Q: The target is a Rhodobacterales phage tail assembly chaperone protein (E, or 41 or 14): MDLPIEVKLTRPVVVNEQTYDKLAFDEPDLDAQIAYAELEASFPKPKMVKQSDGSELAVHSPITAAKVNRFWLARLSGVSEAVVGKIKDSDLEAVNAAAEAILGFKEGKGEGAGSGNEPPAK

The starting binder is a nanobody: EVQLLESGGGEVQPGGSLRLSCAASGFRLRFSENSWYRQAPGKQREWVSVIMISGSAYYAESVKGRFTISRDNAKNTLYLQMSSLRAEDTAVYYCAKPNIITATEKPDYWGQGTLVTVKP

Predicted complex (target, then binder):
């Protein structure tokens, strides 16, 4: 994976008279881990929610989920949360995909017994 | 690629103990919330426990005081220490992780599961 991952915004963001038409996402540093722990300390306990199929899941509130999303996008791109908070919905999928690739949240099949192999280095 | 591989299941008498392991690869446990879920025969999957990035742990009421979630970040392995086991704990146990970027309601990745049977 080549870093940083650049994402062009189809809807540029303007904050403090500065225009952001792309974001570059890079790996987190140690300070990001510390800052996340501080943010997490503010979360209410996850709530138990019974789903329509009867399953019980522990879930974060929508506000907590949004704060986590904004936190990581800002930390990985190096821009402020004020900038991230103005990203339009039409650009969220692309920026979230870049962040997920960096933190290792890429789509997976959830396979159990892996083949034990990995792709060769590019 | 993200992989979660559970182990440590088996048969145990009521009141017994087991320790489940979940070997994680393709991501670092220290940057993720990680959970245990279980599914009893004929029932829907239910949440058992979660360990937060900070190390804070939460438990379903049915297991509180009997189960302990933990992790070893150096081995990238999640654990569930189960004690005082009861027949109602019989289930396939899954480890799981959510999408931490969007903090979605459902885990995005699941292990294959390990069977725990508490014999009467």

Where does it sit?

A: CDR1 meets target Q33, CDR2 lies against target Y36 and E40, and CDR3 reaches the target helices bearing A65, W72 and E100. The framework lines a target strand around E56. Numbering is sequential along each chain, with no antibody scheme. All structures and outcomes here are computed predictions, with no binding measurements behind them.

Q: What does the binder replacement A103L do?

A: It is predicted to strengthen binding greatly. In CDR3, alanine touches only target A65, whereas leucine also reaches H60 and V68, probably filling spare hydrophobic space. This candidate becomes the parent sequence, the base for further replacements.

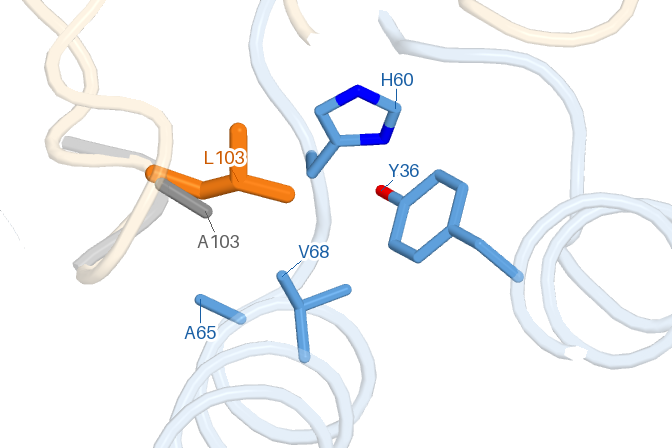
A103L beside target H60, A65 and V68, with the old side chain gray, the new one orange and target residues blue. Each close-up shows one of several predicted models, with close polar atoms joined by dashes; the text counts only contacts that most of the models share.

Q: And N99Y, also in CDR3?

A: This is a far poorer predicted binder. Asparagine hydrogen-bonds to target E100, while tyrosine merely rests against it. New backbone bonds from binder I100 and I101 apparently cannot compensate.

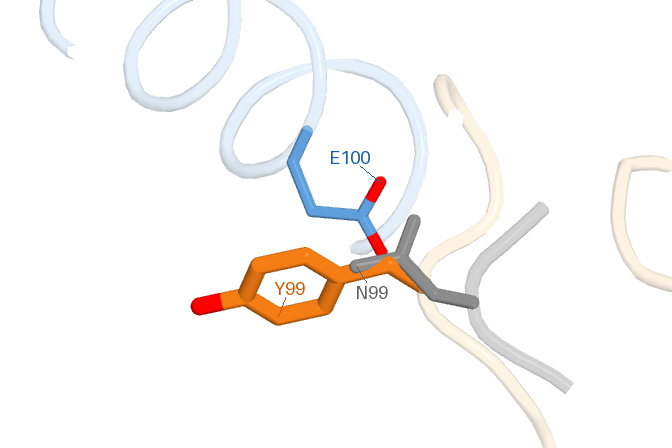
N99Y beside target E100.

Q: What about N99R?

A: It is expected to hurt. Arginine forms a salt bridge with target E100, but contacts with target G104, S55 and H60 are lost elsewhere. Compact asparagine may simply fit better, and it stays.

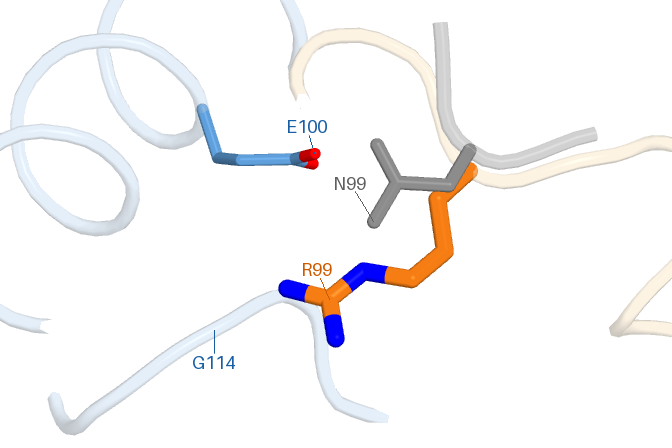
N99R with target E100 and G114.

Q: How does I100L+P107L fare?

A: The pair is predicted to weaken binding and is dropped. Binder residue 100 moves from target L103 to V68, residue 107 still only grazes target L57, and a framework backbone bond to target E56 disappears. Either CDR3 replacement could be responsible.

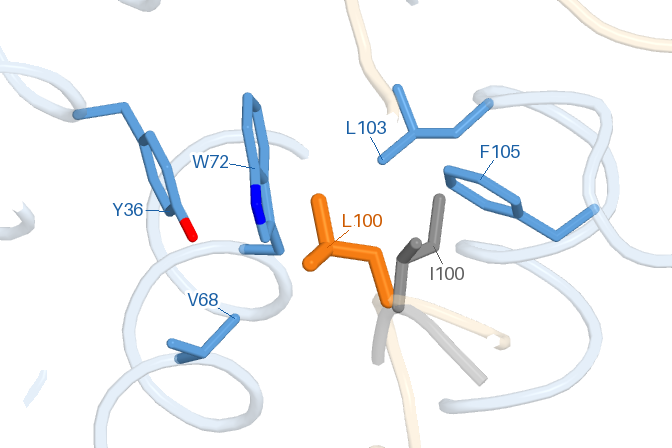
I100L among target V68, W72 and L103.

Q: And I100P+I101V?

A: This candidate is predicted to bind more tightly and becomes the parent sequence. Proline keeps the contact with target L103. Valine retains a backbone bond to target N69, though it no longer reaches W72 or L103. Proline may stiffen the loop, but its contribution is not isolated.

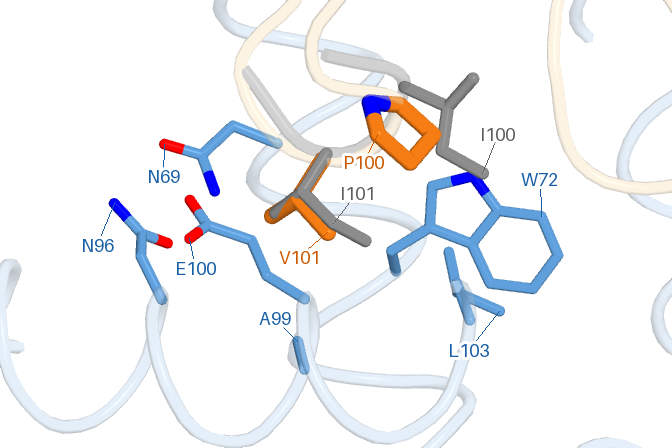
I100P+I101V with target N69, W72, E100 and L103.

Q: What comes of F31Y+M52L?

A: Together they are predicted to stabilize the complex, and both carry forward. In CDR1, tyrosine keeps the ring's contacts with target P28, W72 and L103 and adds Q33, a plausible neighbor for its hydroxyl. In CDR2, leucine stays against target E40 but loses H60 in this model.

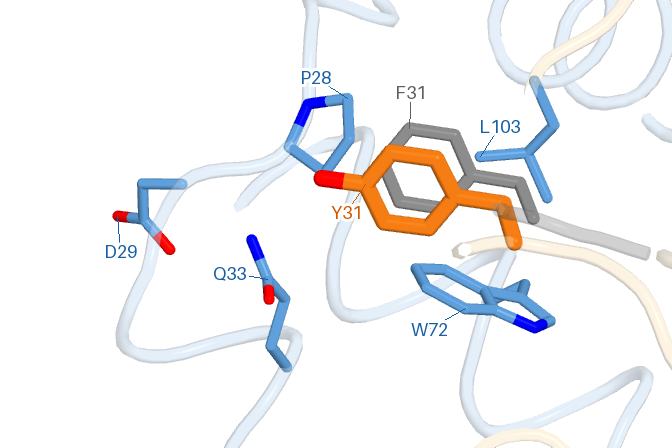
F31Y among target P28, Q33, W72 and L103.

Q: What about E33Y+V101T?

A: The pair is expected to hurt badly and is discarded. In the parent sequence, CDR1's E33 hydrogen-bonds to target H60, and binder V101 lies against target N96, A99 and E100. The candidate cannot be placed reliably, so no new contacts explain the result.

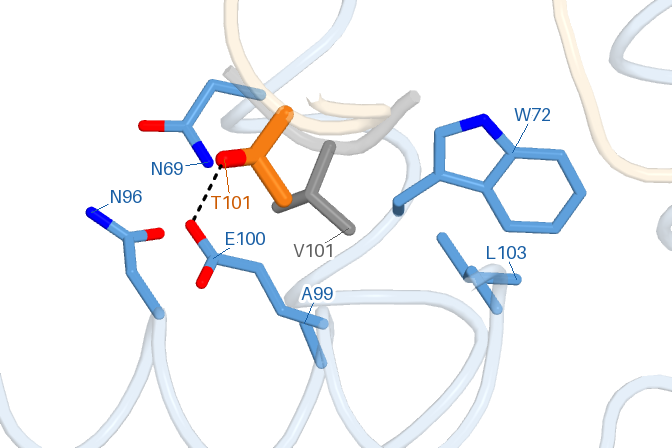
V101T with target N69, N96, A99 and E100.

Q: And S54K+Y58G, in CDR2?

A: This candidate is predicted to bind much more weakly. Lysine loses serine's side-chain hydrogen bond to target E40, glycine gives up tyrosine's packing against target K45 and P46, and the binder shifts. Either loss could matter, and neither replacement is kept.

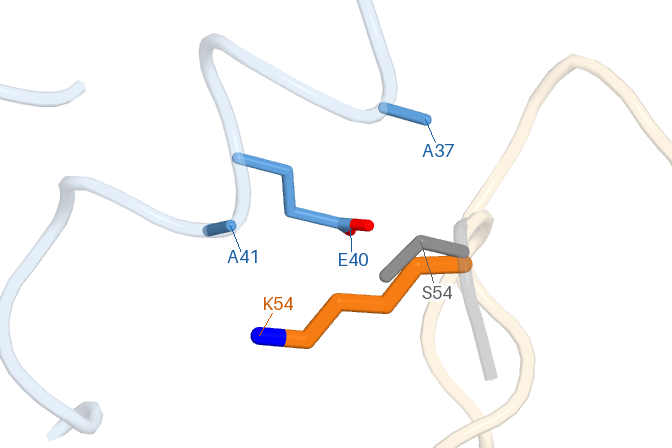
S54K beside target A37, E40 and A41.

Q: How does L29F+I53V do?

A: It is expected to help and gives the next parent sequence. Binder residue 29 has no lasting target contact either way, and valine preserves isoleucine's contacts with target Y36 and E40. The benefit may be indirect, since binder R28 gains a salt bridge to target E27 and a backbone bond to target L103.

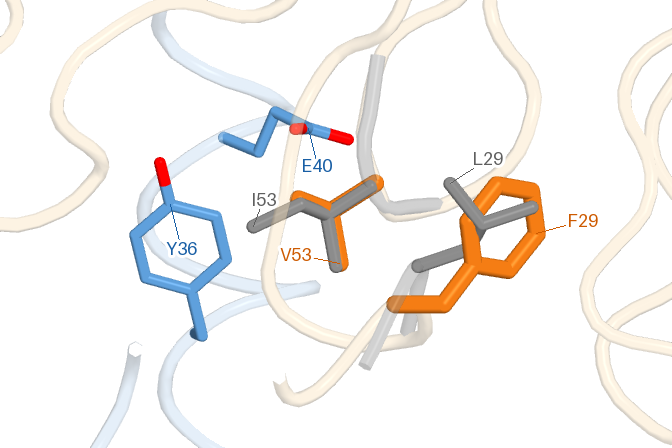
L29F+I53V with target Y36 and E40.

Q: What happens with Y31Q+L103V?

A: The pair is predicted to destabilize the complex severely and is set aside. Glutamine touches target Q33 but loses P28, W72 and L103, while valine falls short of target A65. Both seem to bury less hydrophobic surface.

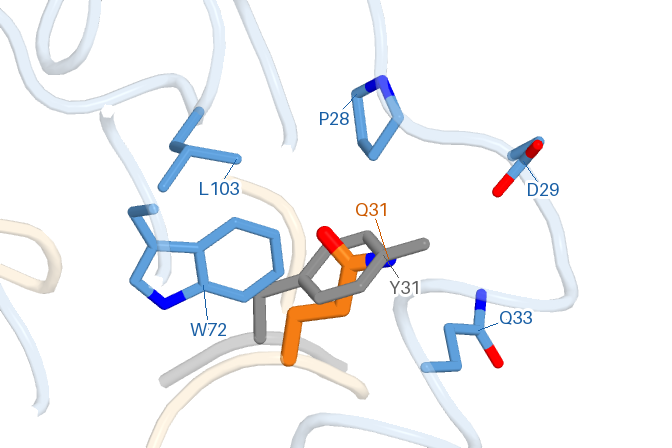
Y31Q among target P28, Q33, W72 and L103.

Q: And K106E, in CDR3?

A: Predicted binding is essentially unchanged, so lysine stays. A salt bridge to target E118 gives way to a hydrogen bond with target Q51, suggesting that the bridge is dispensable.

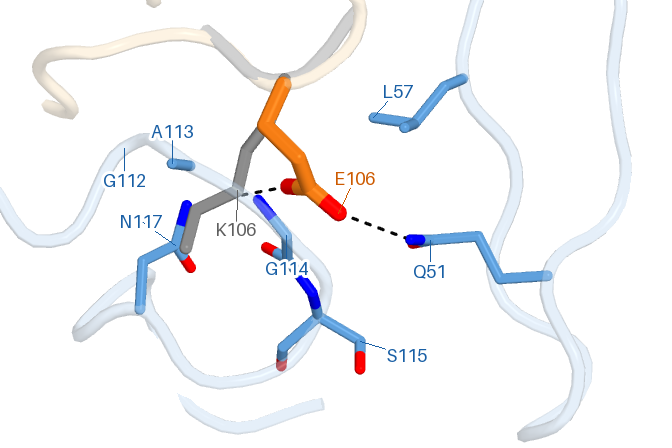
K106E near target Q51, L57 and N117.

Q: What about L52H?

A: It makes a poorer predicted binder. In the current parent sequence, leucine touches target E40 and H60, whereas histidine touches only E40. A polar ring may fit less well here, and leucine remains.

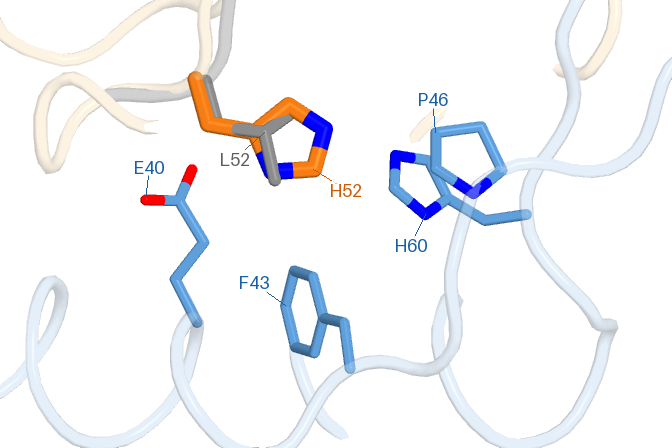
L52H with target E40, F43, P46 and H60.

Q: And S54T+K106E?

A: The expected effect is neutral, and neither is adopted. Threonine keeps serine's hydrogen bonds to target E40 and adds packing there and on A37. Glutamate again trades target E118 for Q51.

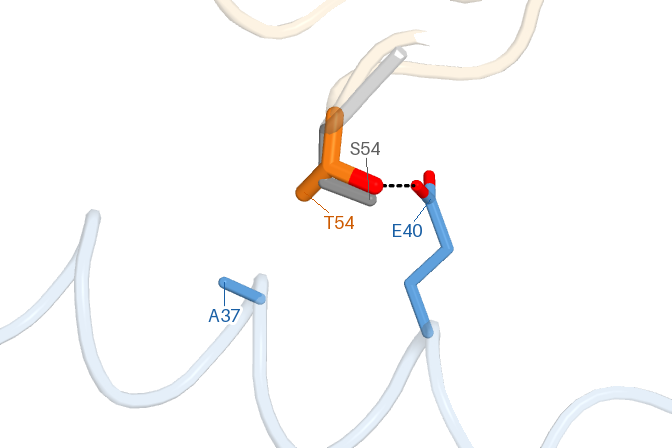
S54T beside target A37 and E40.

Q: What does R28L+E105M do?

A: It is predicted to weaken binding, so the parent sequence stands. In CDR1, leucine gains contact with target P28 but loses arginine's salt bridge to E27 and hydrogen bond to the I102 backbone. In CDR3, methionine touches target V59 as glutamate does. The lost polar bonds are a plausible cause, though the replacements are not separated.

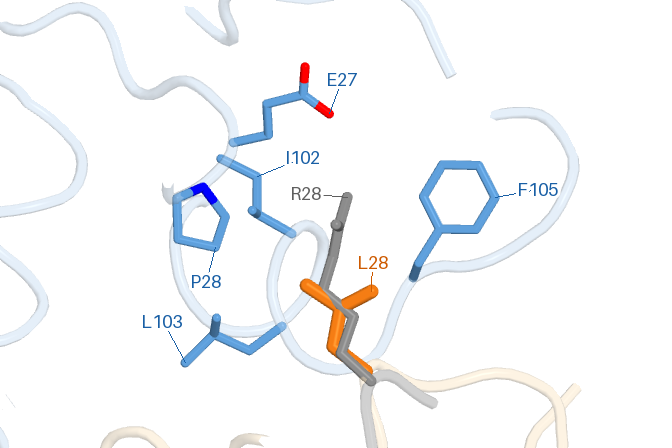
R28L near target E27, P28, I102 and L103.

Q: How about L103N?

A: This replacement is expected to hurt and is not kept. Asparagine holds none of leucine's contacts with target H60, A65 and V68, and the binder changes position. That patch appears to favor a sizable nonpolar side chain.

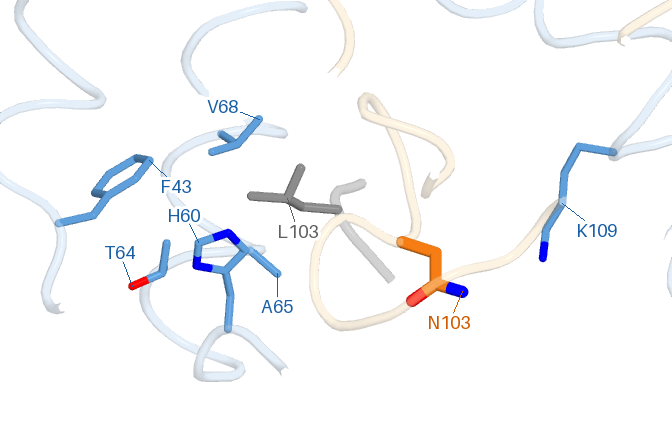
L103N with target H60, A65 and V68.

Q: And E105P?

A: Modelled binding holds level, and glutamate stays. Proline still rests on target V59, so this contact seems not to need a charge.

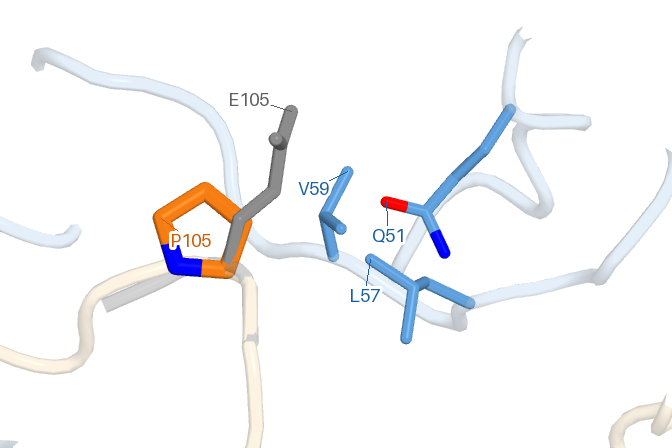
E105P near target Q51, L57 and V59.

Q: What about T102P+E105Y?

A: This CDR3 pair is predicted to weaken binding sharply. Proline settles against target N96, which threonine only brushes, and tyrosine extends from target V59 to H60. However, binder Y31 and N99 lose their hydrogen bonds to target Q33 and E100, and binder L52 leaves H60. The extra packing may distort the surrounding fit.

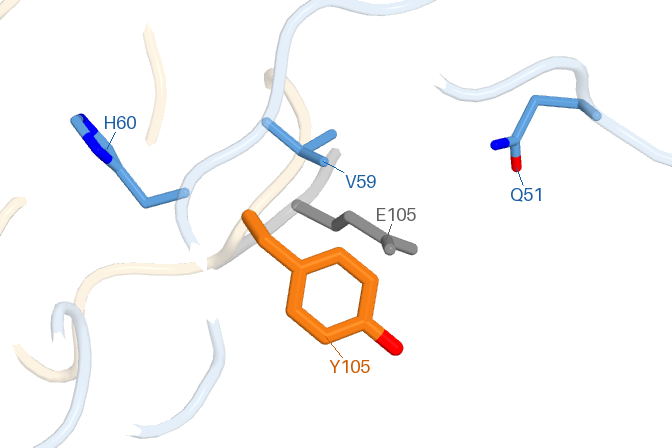
E105Y near target Q51, V59 and H60.

Q: Which candidate is best overall?

A: The one carrying L29F+F31Y+M52L+I53V+I100P+I101V+A103L is a far better predicted binder than the start, with a confidently modelled interface. Its sequence is: EVQLLESGGGEVQPGGSLRLSCAASGFRFRYSENSWYRQAPGKQREWVSVILVSGSAYYAESVKGRFTISRDNAKNTLYLQMSSLRAEDTAVYYCAKPNPVTLTEKPDYWGQGTLVTVKP

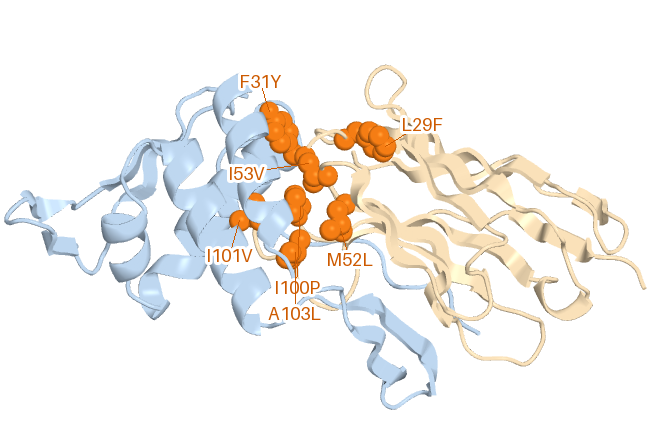
The whole final complex, with the target pale blue, the binder pale orange and side chains that differ from the start as orange spheres.

Q: What does this target want from a binder?

A: The predictions most clearly favor leucine at binder position 103, against target H60, A65 and V68. They also prefer asparagine at 99, bonded to target E100, and leucine over histidine at 52.

Evidence from paired replacements is less direct. It supports an aromatic ring at binder 31, arginine at 28 facing target E27, a small hydroxyl side chain at 54 for target E40, and tyrosine at 58. Binder P100 with V101, and F29 with V53, are favored as pairs, while 105 and 106 tolerate some variation.

The predictions argue against shrinking binder 103 or making it polar, placing bulky residues at 99, and adding packing at the cost of established hydrogen bonds.